# Tuning a nanobody against quinol monooxygenase YgiN

The starting design is a nanobody that lies along a strand of its target, quinol monooxygenase YgiN from the Rhizobium/Agrobacterium group, and reaches onto a nearby helix.

Target sequence: MSRPYKFIITIELRLETRDEILARAPEVQAATRAEPGCLAYDFFTCTNDPDRLVFVESWKDEAAHAFHMEQDHTKRFIAFHEQFHRSLTFETINAEA

Starting nanobody: QVQLQESGGGTVQPGGSLKLSCSAAPESNRRPISMGWFRQAPGQEREFVAGINFLLYKTYYADSVKGRFTISRDNAMNAVYLQMNSVKAEDTAVYYCAAQLNFRERLREEDADYWGQGTQVTVSS

Backbone model:
């Protein structure tokens, strides 16, 4: 039985760039969810920290995530937001939760 | 949190092969974005050798090692390997494993958060 590849991306932003990222999030979310291997692609904001954004992602397998990373909508979004974050970190979920 | 353990260094003849390993001790679900290798010969500055970005699924090599060295990973264990083939005297150096927790496309010395203690590779007859 294959297990989904799940993880959390946490982005800490430089000041006052949240709105630019949020303006683009609906388009990238819709395109990502249309990918055949995407099980979930959810974008969250922190209620008490305007500079923290979180992506919670679930993929059929790691190959599906690798396919996602080659898509134009993914590359464009990363090229856009990477100029605004102070940090972006990566955390896997439930390999043996 | 991330503790790097290098192994596989030693003496090898010119034209020979050697495989270096670097593992990150499992501490939490937080994974490095990149891991890779730098090297330093006596009297020289530390230089990038090879790196892998786990989120982008991309590998990068210094021009001096391209075609001879291969970086790879263990999907299960947060480990990277450096397969060194066709080694030359100029490859003699201490090889350092490095890990980078924050996203950058490429692993860079100034961005590395954790370093191994180094392992000596000596190419001699």
């Amino acid at each position: 039985m294959s297990r989904p590849y799940k993880f959390i991306i946490t982005i800490e932003l430089r000041l006052e760039t949240r709105d630019e990222i949020l303006a683009r999030a609906p388009e990238v979310q819709a395109a990502t969810r249309a990918e055949p291997g995407c099980l979930a692609y959810d974008f969250f904001t922190c209620t008490n920290d305007p500079d923290r954004l979180v992506f919670v992602e679930s993929w059929k397998d790691e190959a599906a995530h690798a396919f996602h990373m080659e898509q134009d909508h993914t590359k464009r979004f990363i090229a856009f937001h990477e100029q605004f974050h102070r940090s972006l970190t990566f955390e896997t979920i439930n390999a043996e939760a | 949190q991330v503790q790097l353990q290098e192994s596989g260094g030693g003496t090898v003849q010119p034209g020979g092969s050697l495989k270096l390993s670097c593992s990150a001790a499992p501490e939490s679900n937080r994974r490095p974005i990149s891991m890779g290798w730098f090297r330093q010969a006596p009297g020289q500055e530390r230089e990038f050798v090879a790196g892998i970005n786990f989120l982008l699924y991309k590998t990068y090599y210094a021009d001096s090692v391209k075609g001879r060295f291969t970086i790879s990973r263990d999907n299960a264990m947060n480990a990277v390997y450096l397969q060194m083939n066709s080694v030359k005297a100029e490859d003699t150096a201490v090889y350092y494993c490095a890990a980078q927790l924050n996203f950058r496309e490429r692993l860079r010395e100034e961005d590395a958060d954790y370093w191994g203690q180094g392992t000596q590779v000596t190419v001699s007859s």

Numbering is sequential along each chain, without an antibody scheme. Binder residues Asn29 and Arg31 in CDR1, and Phe103 in CDR3, form backbone hydrogen bonds with target Thr92, Phe90 and Leu88, respectively. Binder Ile33 and Leu55 also rest against Phe90. In CDR2, Tyr57 lies across the target helix at Glu62, His65, Ala66 and Met69 and hydrogen-bonds to His65, while framework Arg73 forms a salt bridge with Glu62.

All structures and binding outcomes here are computer predictions rather than measurements. Each step edits the current lead, initially the starting design, and is compared with it.

## 1. R31Y+I33Y+Y57H

What does R31Y+I33Y+Y57H do in CDR1 and CDR2?

It is predicted to impair binding severely. No reliable pose emerges, leaving the former contacts with target Phe90 and the helix in doubt. No single edit can be blamed.

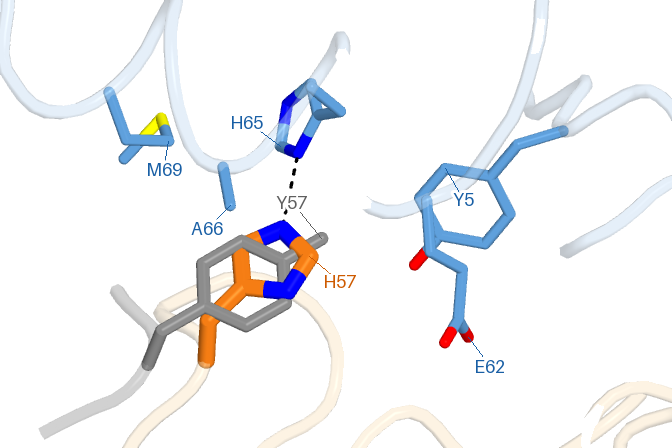
Y57H near target Glu62, His65 and Met69, with the old side chain gray, the new orange and target residues blue. In every panel, a dashed line is a polar contact in that particular model; the text follows the consensus of the predictions, so the two can differ.

## 2. L56H

How does L56H in CDR2 fare?

Predicted binding is reduced. Leucine only grazes target Met69, whereas histidine packs against it. Elsewhere, binder Ile33 gains target Leu88 and binder Asn102 loses target Ser87. These contacts do not clearly explain the decline.

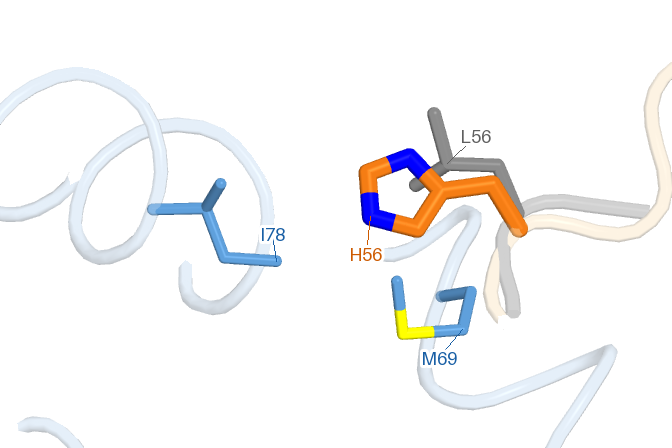
L56H with target Met69 and Ile78.

## 3. R30L+F103W+R108K

What follows from R30L+F103W+R108K, in CDR1 and CDR3?

The variant is predicted to bind more tightly and becomes the current lead. Trp103 keeps phenylalanine's contacts with target Leu88 and adds a hydrogen bond to target Glu82, plausibly helping through the ring NH that phenylalanine lacks. Binder position 30 still only brushes the strand, and 108 has no lasting contact. Framework Met77 gains target Phe90, while binder Leu55 loses target Ile9. All three edits carry forward, their shares unresolved.

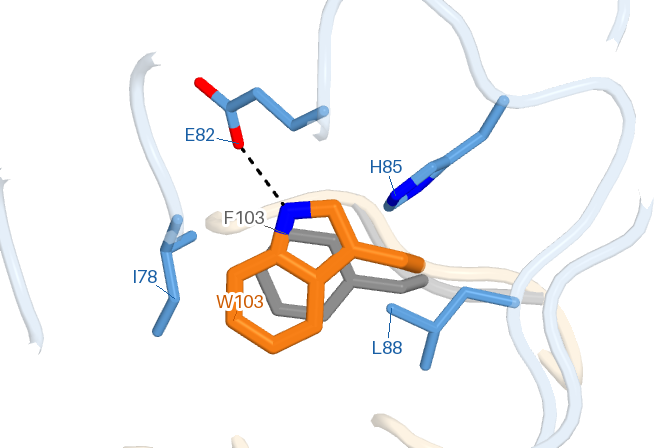
F103W with target Glu82, His85 and Leu88.

## 4. N29S+R31I+N102Y

How does N29S+R31I+N102Y, in the same loops, compare?

The modelled interaction gets much weaker. Ser29 bonds to target Glu91 in place of asparagine's bonds to Thr92, which may loosen CDR1. Ile31 preserves arginine's contacts, and Tyr102 adds packing against target Thr89.

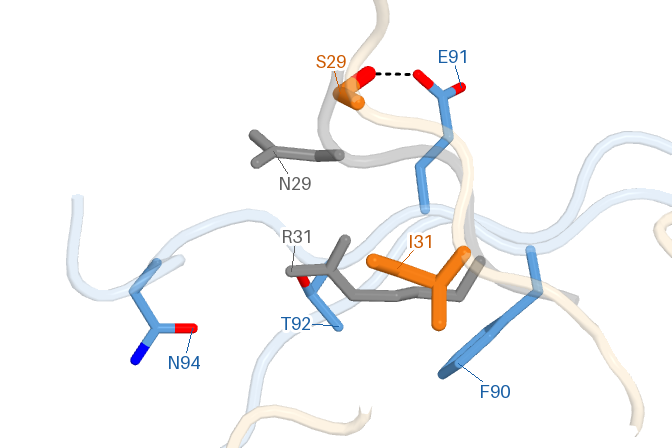
N29S+R31I with target Phe90, Glu91 and Thr92.

## 5. R31Y+I33F

What if R31Y+I33F brings aromatic rings into CDR1?

This is a far poorer predicted binder. Phe33 spreads across target Leu88, Thr89 and Phe90, but binder positions 29 and 31 lose their backbone pairing with the strand. The bulky rings may push the loop out of alignment.

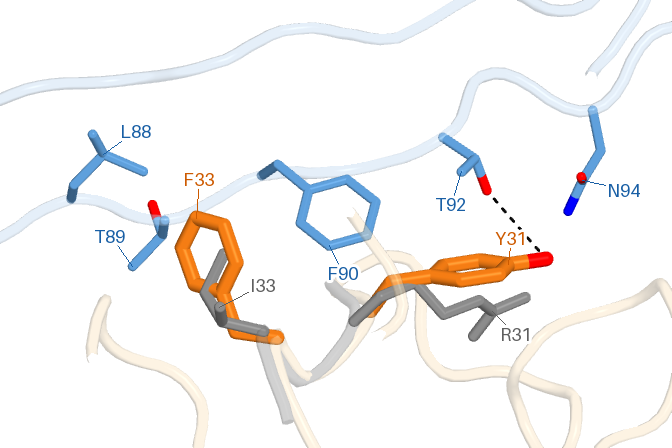
R31Y+I33F with target Leu88, Phe90 and Thr92.

## 6. Y57L

What is the effect of Y57L in CDR2?

Predicted binding falls sharply, and no dependable pose remains. Leucine lacks both the ring that covers the target helix and the hydroxyl that bonds to its His65, so either loss could matter.

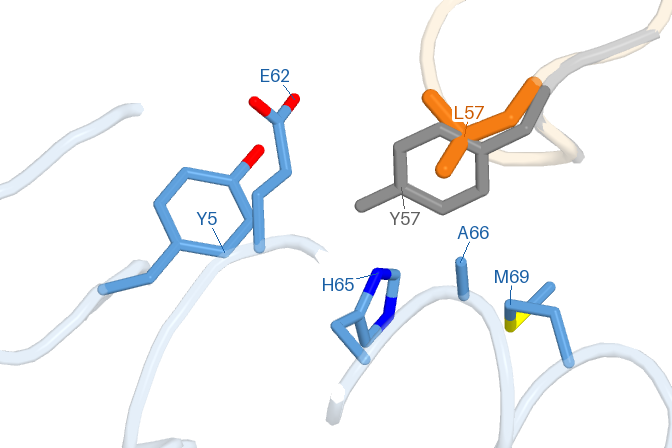
Y57L laid onto the earlier design's pose, with target Glu62, His65 and Met69.

## 7. L30I+I33S+N102Y

How does the design respond to L30I+I33S+N102Y?

It is predicted to bind far more weakly and cannot be placed with confidence. Small, polar serine may forfeit Ile33's hydrophobic contact with target Phe90. However, Tyr102, replacing the asparagine against target Ser87, also features in step 4 and could contribute.

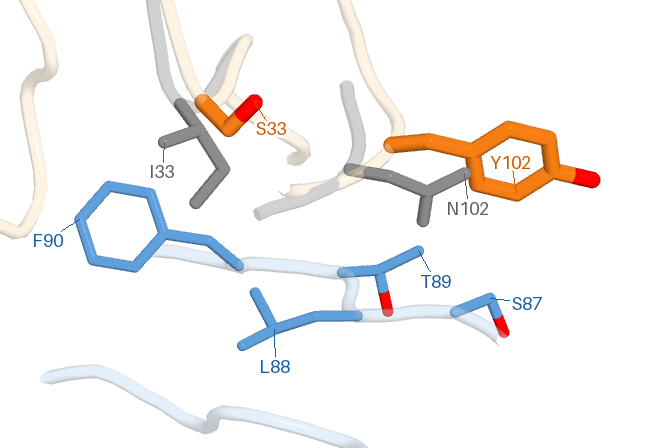
I33S+N102Y with target Ser87, Thr89 and Phe90.

## 8. R31L

What does R31L do by itself?

The modelled interaction gets weaker. Leucine retains the backbone bond to target Phe90 and the packing against Phe90 and Thr92, so the contacts leave the preference for arginine unexplained.

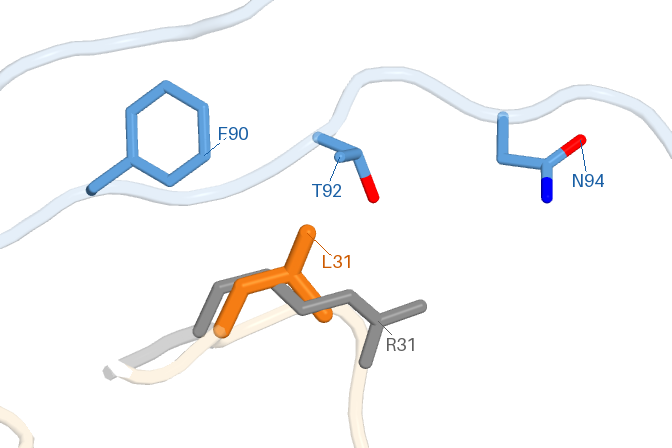
R31L with target Phe90, Thr92 and Asn94.

## 9. L30R+Q100N+W103F

What comes of L30R+Q100N+W103F, which restores two starting residues?

The result is a poorer predicted binder. Phe103 cannot hydrogen-bond to target Glu82, and binder Met77 loses target Tyr5. Binder Arg30 gains packing with target Thr89, Arg31 gains a bond to Thr92, and position 100 stays uninvolved. This fits a role for Trp103 without isolating it.

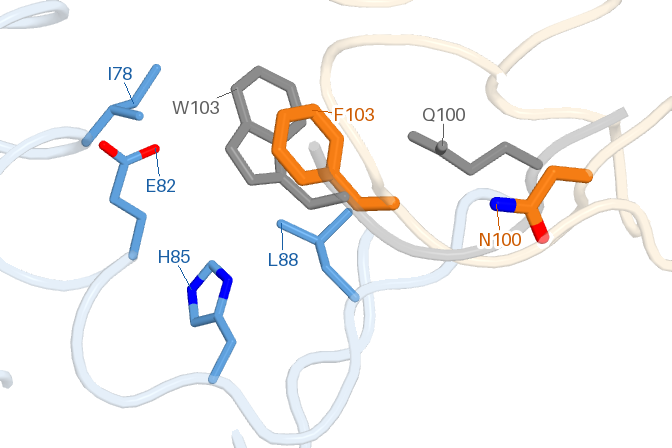
Q100N+W103F with target Glu82, His85 and Leu88.

## 10. I33V

Does I33V in CDR1 make a difference?

Predicted binding is essentially unchanged, and the current lead keeps isoleucine. Valine still rests against target Phe90, suggesting that a slightly smaller branched hydrophobic side chain suffices.

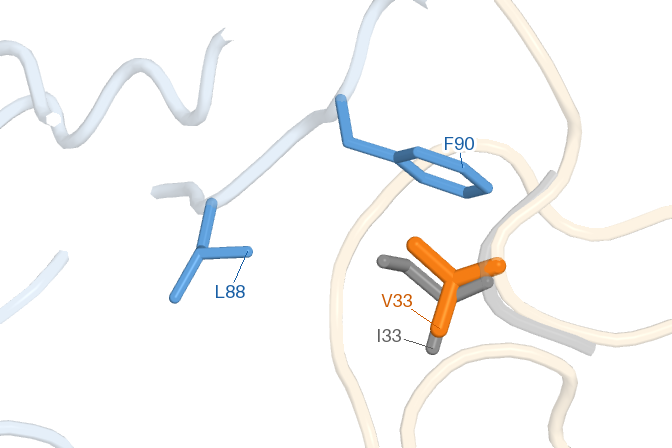
I33V with target Leu88 and Phe90.

## 11. R31W+L101F

How does R31W+L101F, spanning CDR1 and CDR3, turn out?

The pair is predicted to impair binding greatly. Trp31 keeps arginine's contacts and adds a hydrogen bond to target Thr92, while Phe101, like leucine, only skims target Leu88 and Thr89. Nothing in these contacts accounts for the drop.

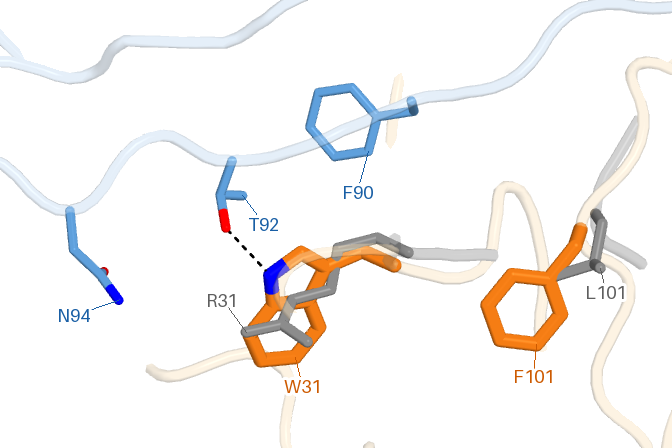
R31W+L101F with target Phe90, Thr92 and Asn94.

## 12. N29Y+L55P

What happens with N29Y+L55P in CDR1 and CDR2?

Predicted binding is greatly reduced, with no trustworthy pose. Tyrosine may not fit where asparagine bonds to target Thr92, and proline may distort CDR2 where leucine meets target Phe90. Their effects cannot be separated.

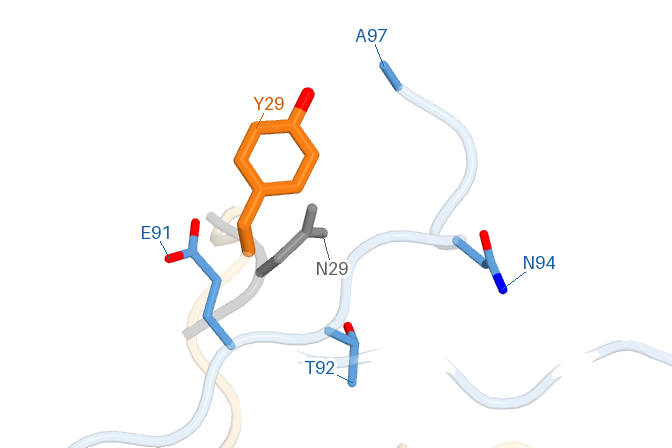
N29Y with target Glu91, Thr92 and Asn94.

## 13. Y57F

What if Y57F removes the tyrosine hydroxyl?

The modelled interaction becomes far weaker, and the pose is uncertain. Since the ring remains, the hydroxyl and its bond to target His65 appear central to holding the helix.

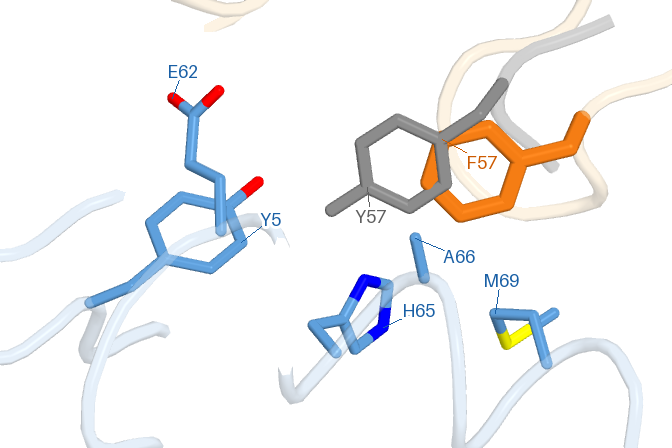
Y57F with target Glu62, His65 and Met69.

## 14. L101F+R104G

How does L101F+R104G in CDR3 fare?

It is a better predicted binder and becomes the current lead. Position 101 hardly touches the target before or after, and 104 makes no steady contact. Binder Leu55 regains target Ile9, while Trp103 gains target His85 but loses its backbone bond to Leu88. The benefit may be indirect, perhaps from the loop resettling.

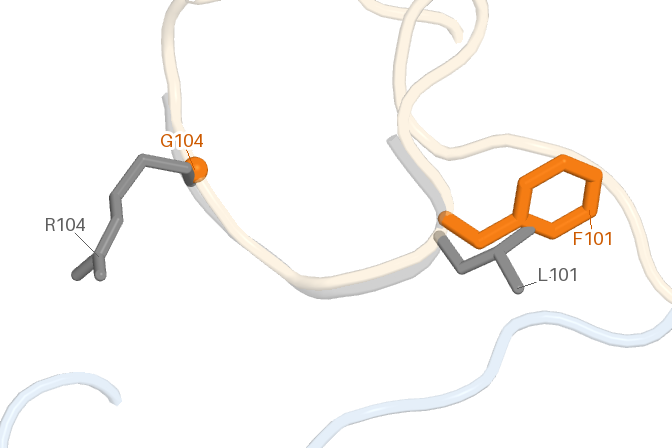
L101F+R104G, with no target residue close enough to draw.

## 15. L30P+L55P+Y57N

What does L30P+L55P+Y57N do to the design?

Predicted binding drops steeply. Short Asn57 scarcely reaches the helix that tyrosine covers, and Pro55 loses target Ile9. Pro30 keeps leucine's packing, but binder Asn29 loses its backbone pairing, Ile33 leaves target Phe90, and Trp103 loses its bond to target Glu82. Binder Glu105 also approaches Glu82, a likely repulsion.

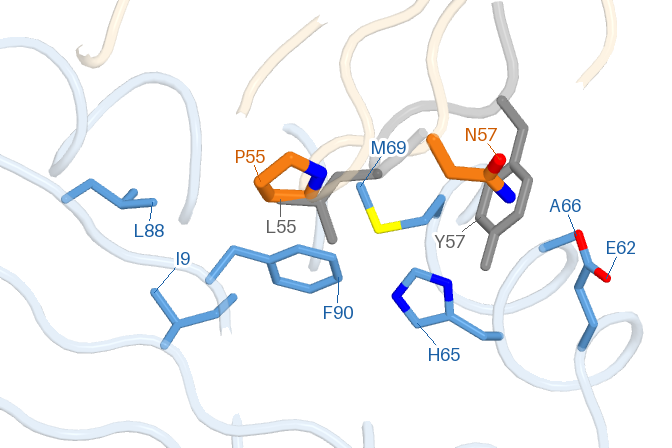
L55P+Y57N with target Ile9, His65, Met69 and Phe90.

## 16. R31L+W103F

What results from combining R31L+W103F?

The variant is predicted to bind much more weakly. Leu31 keeps arginine's contacts, but Phe103 loses target His85 and the hydrogen bond to Glu82. Binder Asn29 also loses a bond to target Thr92. The drop exceeds that for R31L alone on an earlier lead, suggesting that Trp103 contributes.

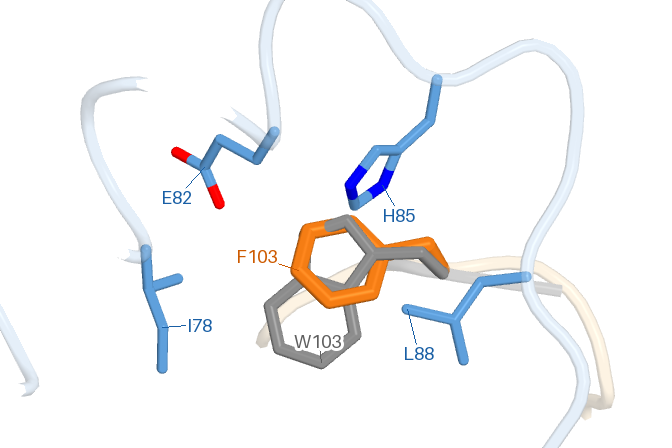
W103F with target Glu82, His85 and Leu88.

## 17. D111E

What is the effect of D111E in CDR3?

Predicted binding stays about the same, and the edit is not kept. Neither side chain steadily touches the target, and the charge is conserved.

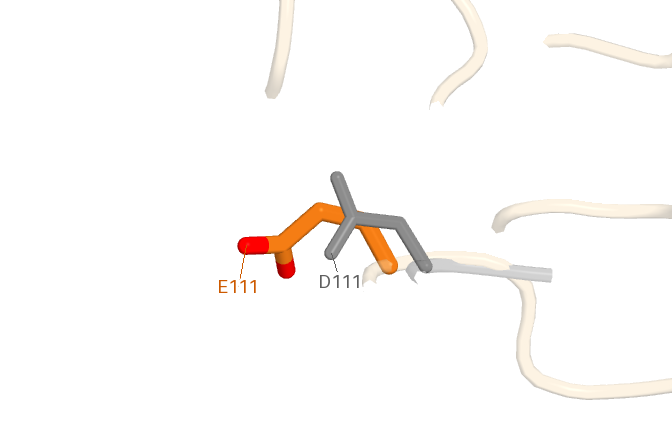
D111E, with no target residue close enough to draw.

## 18. E105R

What if E105R reverses a charge in CDR3?

It is predicted to improve binding and joins the current lead. Glutamate has no steady partner, whereas arginine forms a salt bridge with target Glu82. Binder Lys58 also gains one with target Glu70. Positive charge appears to suit these acidic helix residues.

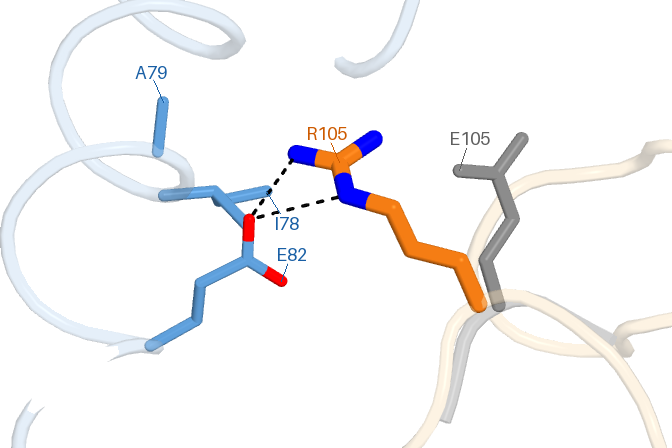
E105R with target Ile78, Ala79 and Glu82.

## 19. Y57K+K58H

How does Y57K+K58H in CDR2 compare?

Predicted binding is reduced. Lys57 keeps a hydrogen bond to target His65 and adds a salt bridge to Glu62, but loses Met69. His58 gives up the bridge to target Glu70, and binder Ile33 leaves target Leu88 and Phe90. The retained His65 bond may explain why the loss is milder than in other variants at position 57.

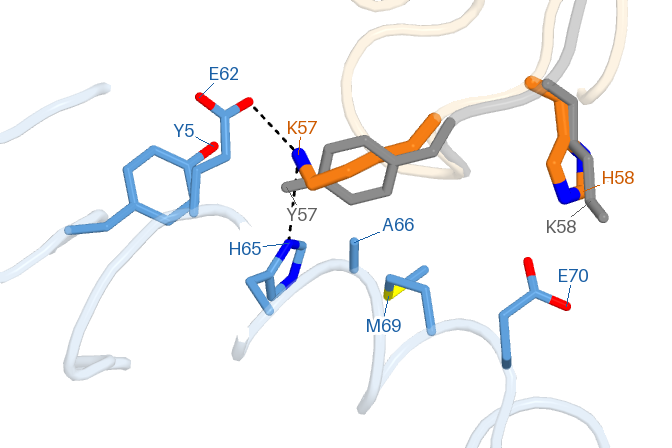
Y57K+K58H with target Glu62, His65, Met69 and Glu70.

## What this target wants

The best design comes from step 18. It carries R30L+L101F+F103W+R104G+E105R+R108K and is predicted to bind far more tightly than the start, with a confidently modelled interface.

Final nanobody: QVQLQESGGGTVQPGGSLKLSCSAAPESNLRPISMGWFRQAPGQEREFVAGINFLLYKTYYADSVKGRFTISRDNAMNAVYLQMNSVKAEDTAVYYCAAQFNWGRRLKEEDADYWGQGTQVTVSS

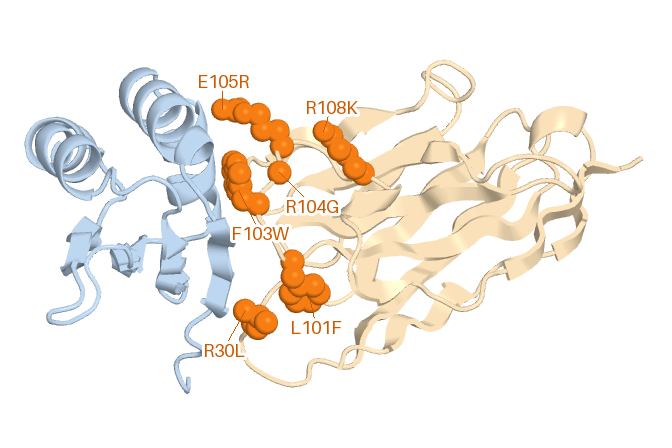
The final complex, with the target pale blue, the binder pale orange and side chains that differ from the start as orange spheres.

Along the target strand from Ser87 to Thr92, the predictions favor backbone pairing through binder Asn29 and Arg31, with Asn102 retained at the other end. Target Phe90 suits moderately sized hydrophobic neighbors: isoleucine or valine at binder position 33, plus Leu55 and Met77.

At the helices, they favor Tyr57, which combines packing with a hydrogen bond to target His65, and Trp103, which does likewise at target Glu82. Positive binder residues Lys58, Arg73 and Arg105 complement target Glu70, Glu62 and Glu82, respectively.

The predictions argue against removing the Tyr57 hydroxyl, replacing Arg31 with hydrophobic or aromatic residues, or putting histidine at binder position 56. Proline at 55, tyrosine at 102, replacements of Asn29, and aromatics or serine at 33 also fare poorly, though only tested in combinations. Added contacts alone do not ensure better predicted binding.